The target is ferredoxin: MTHFVTDKCIKCKYTDCVEVCPVDCFYEGKNMLVINPDECIDCGVCIPECPVDAIVTDDSTKDIQDLGDELLTSEQKTFRLFYNINAEYSKKWPQITAKKQPLDTAEEYKEKKDKSIHFNENVEQSNADDY

The starting binder is a nanobody, numbered sequentially along its chain: QVQLQESGGGSVQAGGSLRLSCVASGSIFFITSMDWYRQAPGKQRELVAGILGPTIVDYGDFVKGRFTISRDNAKNTVYLQMDSLKPEDTAVYYCAAIVFDDDDDSERYWGHGTQVTVSS

In silico complex, binder last:
């Protein structure tokens, strides 16, 4: 059982959810966060902290993981995609344990829908410019 | 601008195989996904297969098991191996890609299409 971050996080990355996670199961990409499903303890405290309601439980996807594409709505297909994205990229992206400033694009994108086209598999440029 | 160029289409008898290729070129910073769509006469365009990043694949239910999508990121190329072809697979096959510029803006691009014809 776990939670995952949907496309609503894309280009926002408010990171409020990170502060409340007791197990630090959040991982940071360039324009969204993901949750490691193997580390999450299913406590749910991150859900109300997200200003864009980007975090959902896998209970909302349990019935659709086994269905064929012809039985799924567009939203259900997006949830299945992002469940898989969280599982894959939480193993590749660096851990984030502290809240950061939202992305510069956050206010522009916070109410936009269908942001999966903006998914970016890369990570934030780290401290290369510092050294 | 970005251009997508499909190749590998043609005519084949039922039960045969084709391998489609699509190469992206132009002003490309990063390609996040590459996909294959198809459109038969009088029908809407439908997803055949997609690959996001290196490992996340999706297939239309009608082609699952017969087609395999793969990607060569060094060449900005996506492939579609189509086996056990059926006459109902006859369509124009389109490549699509979501491409980022260096300002983190993304856009979907389409190729011109390649005809696949499967005769009984």
């Amino acid at each position: 059982m776990t939670h995952f971050v949907t496309d609503k996080c894309i280009k926002c990355k408010y990171t409020d959810c990170v502060e409340v996670c007791p197990v630090d199961c959040f991982y940071e990409g360039k324009n969204m966060l993901v949750i490691n499903p193997d580390e999450c303890i299913d406590c749910g405290v991150c859900i109300p902290e997200c200003p864009v309601d980007a975090i959902v439980t896998d209970d909302s996807t349990k019935d659709i993981q086994d269905l064929g594409d012809e039985l799924l709505t567009s939203e259900q297909k997006t949830f299945r995609l992002f469940y898989n994205i969280n599982a894959e990229y939480s193993k590749k992206w660096p851990q984030i344990t502290a809240k950061k400033q939202p992305l510069d694009t956050a206010e522009e994108y916070k109410e936009k829908k269908d942001k999966s086209i903006h998914f970016n598999e890369n990570v934030e440029q780290s401290n290369a410019d510092d050294y | 601008q970005v251009q997508l160029q499909e190749s590998g289409g043609g005519s084949v008898q039922a039960g045969g195989s084709l391998r489609l290729s699509c190469v992206a070129s132009g002003s490309i910073f990063f390609i996040t996904s590459m996909d294959w769509y198809r459109q038969a006469p009088g029908k809407q365009r439908e997803l055949v297969a997609g690959i996001l990043g290196p490992t996340i694949v999706d297939y239309g239910d009608f082609v699952k098991g017969r087609f395999t999508i793969s990607r060569d990121n060094a060449k900005n190329t996506v492939y579609l191996q189509m086996d056990s072809l059926k006459p109902e697979d006859t369509a124009v096959y389109y490549c699509a890609a979501i491409v980022f510029d260096d300002d983190d803006d993304s856009e979907r691009y389409w190729g011109h299409g390649t005809q696949v014809t499967v005769s009984s």

All structures and binding outcomes here are computed predictions, not measurements.

## Mutant 1

Would the binder's Tyr59→Ser/Ile98→Val mutant bind less well than the incumbent, our starting design?

Result: Yes, less well, by prediction. In the incumbent, Tyr59 in CDR2 grazes target Asp69, and Ile98 in CDR3 rests against target Ile117. The mutant has no reliable pose, so its contacts are unknown, but shortening Ile98 may loosen that hydrophobic pairing.

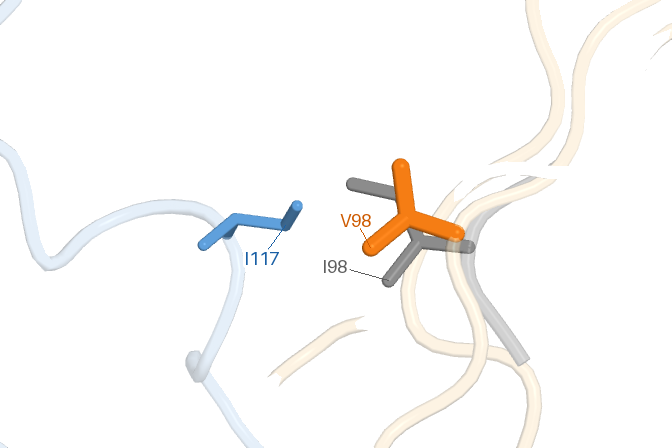
Ile98→Val near target Ile117, overlaid on the incumbent's pose, with the old side chain gray, the new orange and the target blue. Here and below, any dashes link polar atoms that lie close in one sampled model; a bond that most other predictions lack is treated as absent in the text.

## Mutant 2

True or false: Gly53→Leu/Asp104→Glu/Ser106→Asp makes binding less tight.

Result: True; predicted binding is less tight. Gly53 in CDR2 skims target Tyr89 and Glu121. In CDR3, Asp104 forms a salt bridge with target Lys30, and Ser106 hydrogen-bonds to target His118 and the Ile117 backbone. Each replacement adds bulk, possibly too much, and the mutant cannot be placed with confidence.

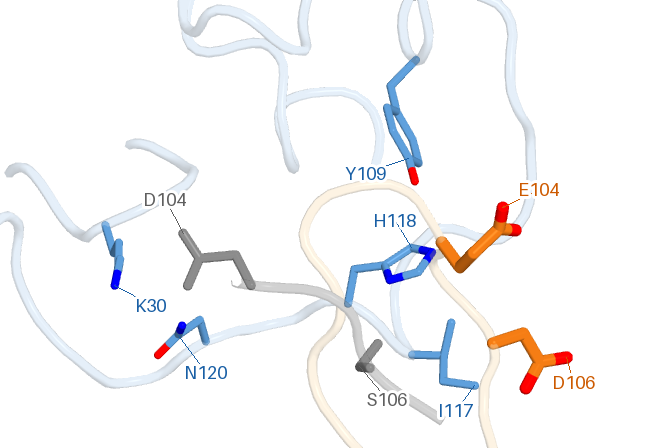
Asp104→Glu/Ser106→Asp on the incumbent's pose, near target Lys30, Ile117 and His118.

## Mutant 3

Tell me whether Asp58→Ala/Asp104→Glu affects binding.

Result: It seems to: predicted binding weakens. Alanine removes a like-charge encounter between CDR2's Asp58 and target Asp69, yet no dependable pose emerges. Glu104 recurs here, suggesting that keeping the charge at a longer reach may not suffice.

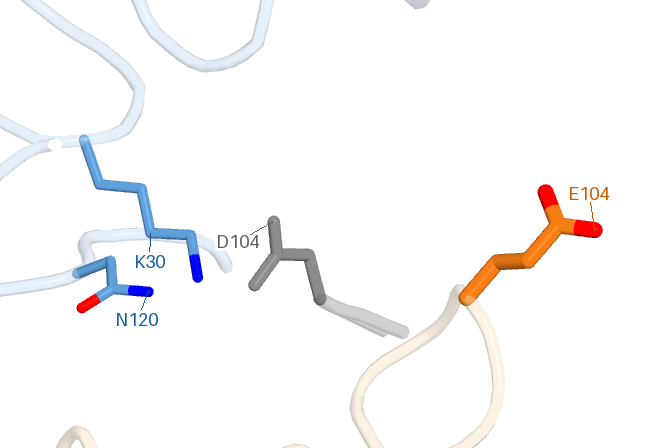
Asp104→Glu on the incumbent's pose, near target Lys30 and Asn120.

## Mutant 4

True or false: Phe30→Tyr/Thr32→Ser strengthens binding.

Result: False; binding is expected to weaken. In CDR1, Phe30 lies against target Glu121 and Asn122, while Thr32 hydrogen-bonds to the backbone of target Phe119. The mutant's placement is uncertain, and the old contacts do not explain why such conservative replacements lose.

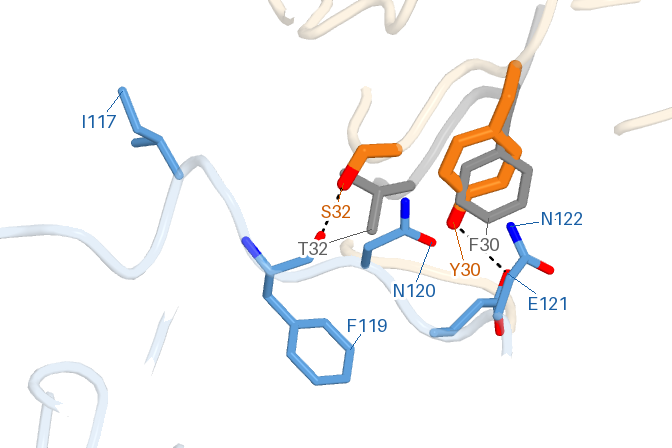
Phe30→Tyr/Thr32→Ser near target Phe119, Glu121 and Asn122.

## Mutant 5

What is your best estimate: does Ile98→Phe/Phe100→Glu strengthen, weaken or preserve binding?

Result: It weakens it, by this estimate. Ile98 meets target Ile117, and its CDR3 neighbor Phe100 covers target His118, Phe119 and Asn120. No trustworthy pose remains; a ring may crowd position 98, or a charge may be costly to bury at 100.

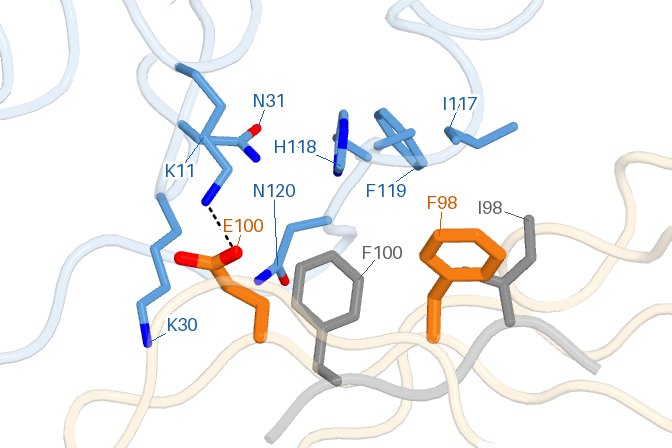
Ile98→Phe/Phe100→Glu near target Ile117, His118, Phe119 and Asn120.

## Mutant 6

Would Leu52→Met/Phe100→Trp bind less well than the incumbent?

Result: Yes, the prediction is poorer. Leu52 in CDR2 nestles against target Ile85 and Phe119, the latter also touched by Phe100. Both replacements remain hydrophobic, yet the binding arrangement is unresolved, so shape may matter as well.

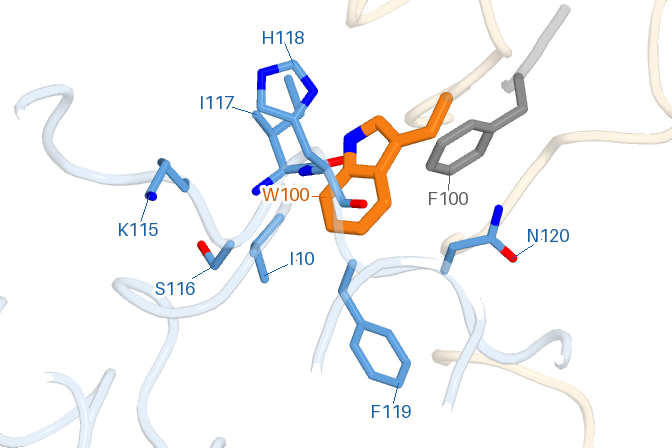
Phe100→Trp on the incumbent's pose, near target His118, Phe119 and Asn120.

## Mutant 7

True or false: Thr55→Lys/Ser106→Phe binds less tightly than the incumbent.

Result: True, as modelled. Thr55 in CDR2 hydrogen-bonds to target Glu88, and Ser106 to target Ile117 and His118. Lysine could in principle pair with the glutamate, but no convincing pose appears. Either site may need a small residue.

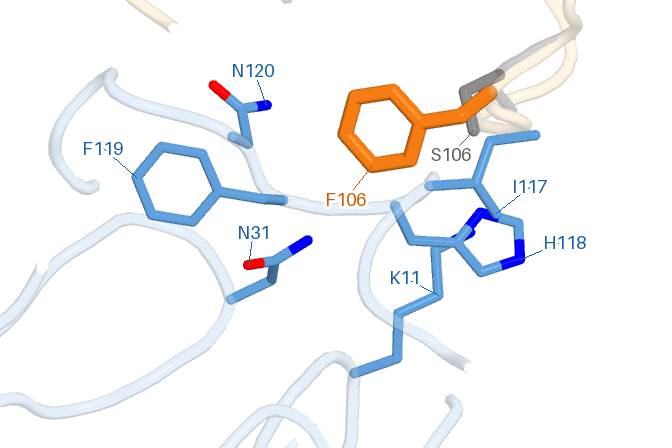
Ser106→Phe on the incumbent's pose, near target Ile117 and His118.

## Mutant 8

Tell me whether Pro54→Glu/Thr55→Ser/Asp105→Asn affects binding.

Result: It seems to: predicted binding improves, making this the incumbent. Ser55 keeps the hydrogen bond to target Glu88. Pro54 in CDR2 brushed target Tyr89, Lys92 and Glu121, and Asp105 in CDR3 brushed target Lys11; neither replacement makes a lasting contact.

The gain may be indirect. Binder Asp58 acquires a salt bridge with target Arg80, and Asp104 switches its bridge from target Lys30 to Lys11.

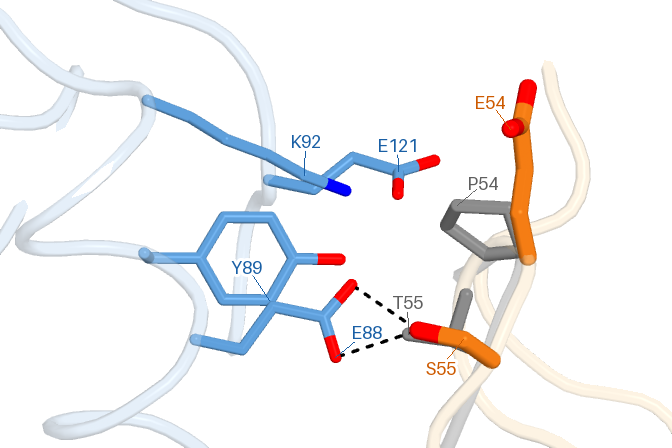
Pro54→Glu/Thr55→Ser near target Glu88, Tyr89 and Lys92.

## Mutant 9

True or false: Phe30→Thr/Ser55→Arg/Asp104→Gln strengthens binding.

Result: False; computed binding is far weaker, with no credible pose. Phe30 now leans on target Asn120, Ser55 bonds to target Glu88, and Asp104 engages target Lys11, Lys30 and Asn120. Neutral glutamine cannot keep the Lys11 salt bridge, and arginine, like lysine, may be too long at 55.

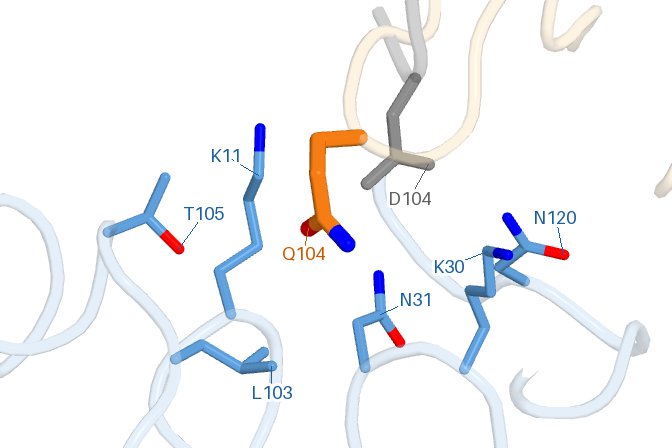
Asp104→Gln near target Lys11, Lys30 and Asn120.

## Mutant 10

By your estimate, does Phe30→His/Asp58→Glu strengthen, weaken or preserve binding?

Result: It strengthens it, by prediction, and becomes the incumbent. Where Phe30 rested on target Asn120, His30 lies against target Glu121 and Asn122 and hydrogen-bonds to Glu121. A compact polar ring plausibly suits this patch. Glu58 loses the bridge to target Arg80 but only grazes the like-charged Asp69.

Elsewhere, Leu52 reaches target Tyr89 and Asp104 bonds to target Asn31, while Ser106 and framework Asp61 lose hydrogen bonds. Neither replacement can take sole credit.

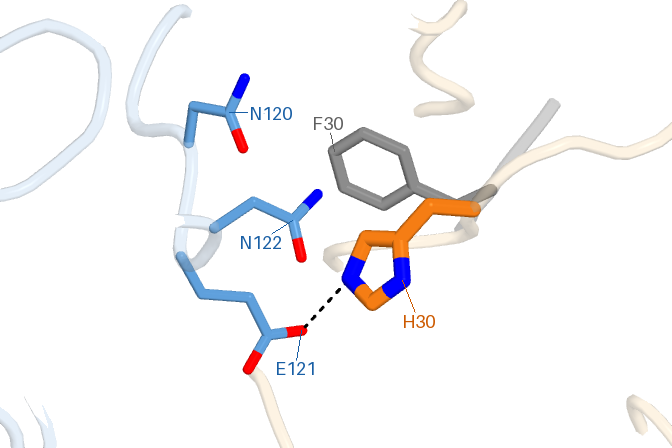
Phe30→His near target Asn120, Glu121 and Asn122.

## Mutant 11

Would Ile31→Asn/Thr32→Asn/Asp104→Asn bind less well than the incumbent?

Result: Yes, far less well, by prediction, and the pose is undetermined. The two CDR1 residues touch the target only lightly, around Glu121. Asp104, however, forms a salt bridge with target Lys11 and hydrogen-bonds to Asn31 and Asn120. Asparagine keeps its shape without its charge, a plausible though unisolated cause.

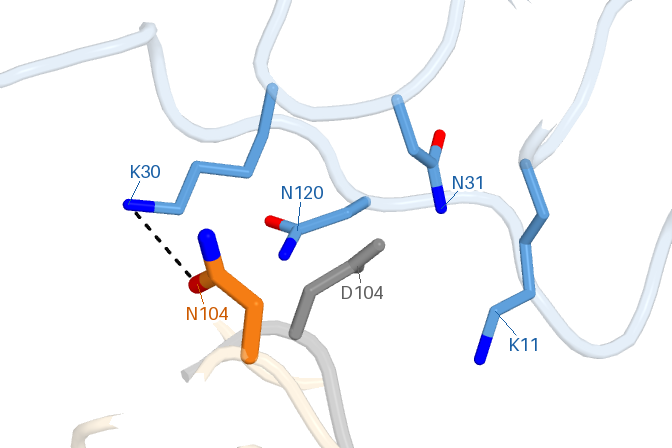
Asp104→Asn near target Lys11, Lys30, Asn31 and Asn120.

## Mutant 12

True or false: Phe100→Leu/Ser106→Gly binds less tightly than the incumbent.

Result: False; it is predicted to bind far more tightly and takes over as incumbent. Leu100 retains contact with target His118 and Asn120 but gives up Phe119. Ser106 had only a glancing contact with target Ile117 and His118, whereas Gly106 bonds to His118 through its backbone. Less bulk may let CDR3 settle closer.

Meanwhile, His30 adds a hydrogen bond to target Asn122, Ile56 reaches target Tyr89, and Glu58 forms a salt bridge with target Arg80, although Asp104 loses its Lys11 bridge.

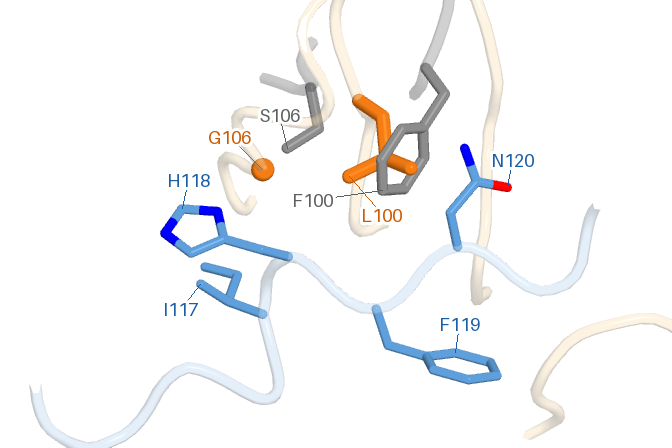
Phe100→Leu/Ser106→Gly near target His118, Phe119 and Asn120.

## Mutant 13

Tell me whether Leu100→Thr/Asp103→Trp affects binding.

Result: It seems to: modelled binding weakens. Trp103 preserves this CDR3 position's backbone hydrogen bond to target Lys11. Thr100 loses leucine's snug fit against target His118 and Asn120 and merely skims Ile117, Phe119 and Asn120. That points to threonine being too small or polar, though tryptophan may contribute.

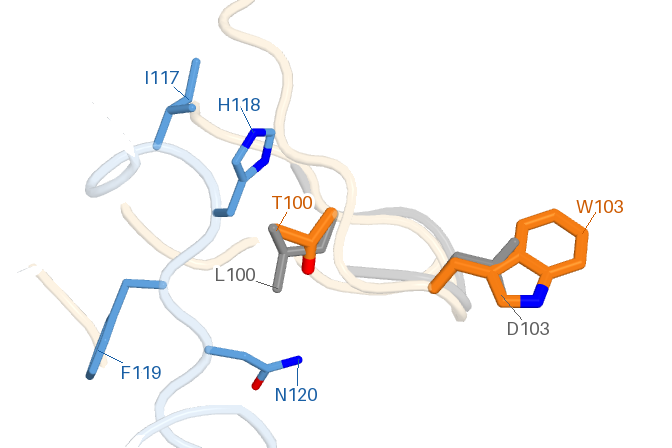
Leu100→Thr/Asp103→Trp with target Ile117, His118, Phe119 and Asn120.

## Mutant 14

True or false: His30→Arg/Asn105→Gln/Gly106→Leu strengthens binding.

Result: False; predicted binding is much weaker. All three sites make hydrogen bonds in the incumbent: His30 to target Glu121 and Asn122, Asn105 to target Lys11 and Tyr109, and Gly106 to target His118. The mutant finds no well-defined pose, perhaps because longer side chains disrupt these close fits.

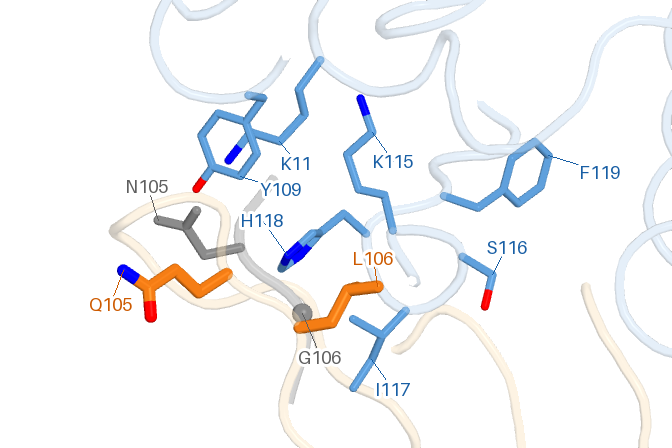
Asn105→Gln/Gly106→Leu on the incumbent's pose, near target Lys11, Tyr109 and His118.

## Mutant 15

What is your estimate for Glu58→Ala/Asp103→Glu: stronger, weaker or preserved binding?

Result: Preserved, by this estimate, so the incumbent stays. Ala58 sheds both the salt bridge to target Arg80 and the repulsion from target Asp69, which may cancel. Glu103 keeps the backbone bond to target Lys11. Alanine's tolerance here casts more suspicion on Glu104 in mutant 3.

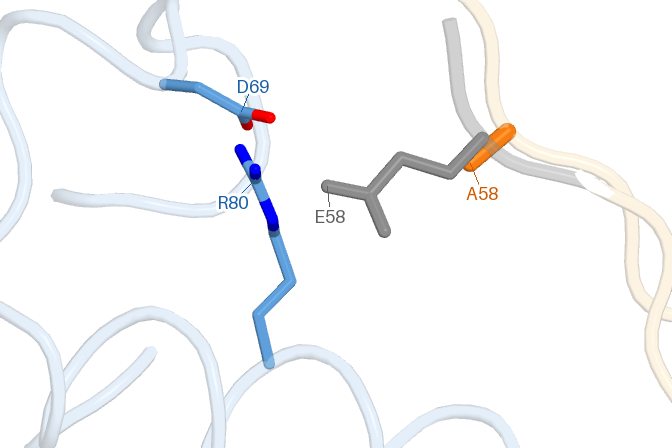
Glu58→Ala near target Asp69 and Arg80.

## What ferredoxin asks of a binder

The best design is mutant 12, with a confidently modelled interface and far better predicted binding than the start: QVQLQESGGGSVQAGGSLRLSCVASGSIFHITSMDWYRQAPGKQRELVAGILGESIVEYGDFVKGRFTISRDNAKNTVYLQMDSLKPEDTAVYYCAAIVLDDDDNGERYWGHGTQVTVSS

It carries Phe30→His/Pro54→Glu/Thr55→Ser/Asp58→Glu/Phe100→Leu/Asp105→Asn/Ser106→Gly.

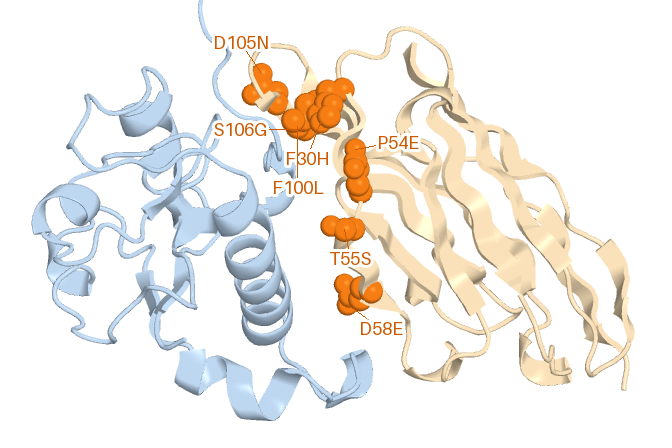
The final complex, with ferredoxin pale blue, the binder pale orange and side chains that differ from the start as orange spheres.

Because replacements always came in groups, individual preferences are inferred. In CDR3, the predictions favor Ile98 against target Ile117, a medium hydrophobic residue such as Leu100 against target His118 and Asn120, and Gly106 beside His118. They favor keeping Asp104, which ends up in a salt bridge with target Lys30 and hydrogen-bonded to Lys11, Asn31, His118 and Asn120. Asn105 adds bonds to target Lys11 and Tyr109.

In CDR1, they favor a polar ring, His30, facing target Glu121 and Asn122. In CDR2, they favor hydrophobic Leu52 and Ile56 across target Ile85, Tyr89 and Phe119, and a small hydroxyl at 55 for target Glu88. Binder positions 58 and 103 look more forgiving.

They argue against long basic side chains at binder positions 30 and 55, bulk at 106, an oversized, charged or small polar residue at 100, and lengthening or neutralizing Asp104.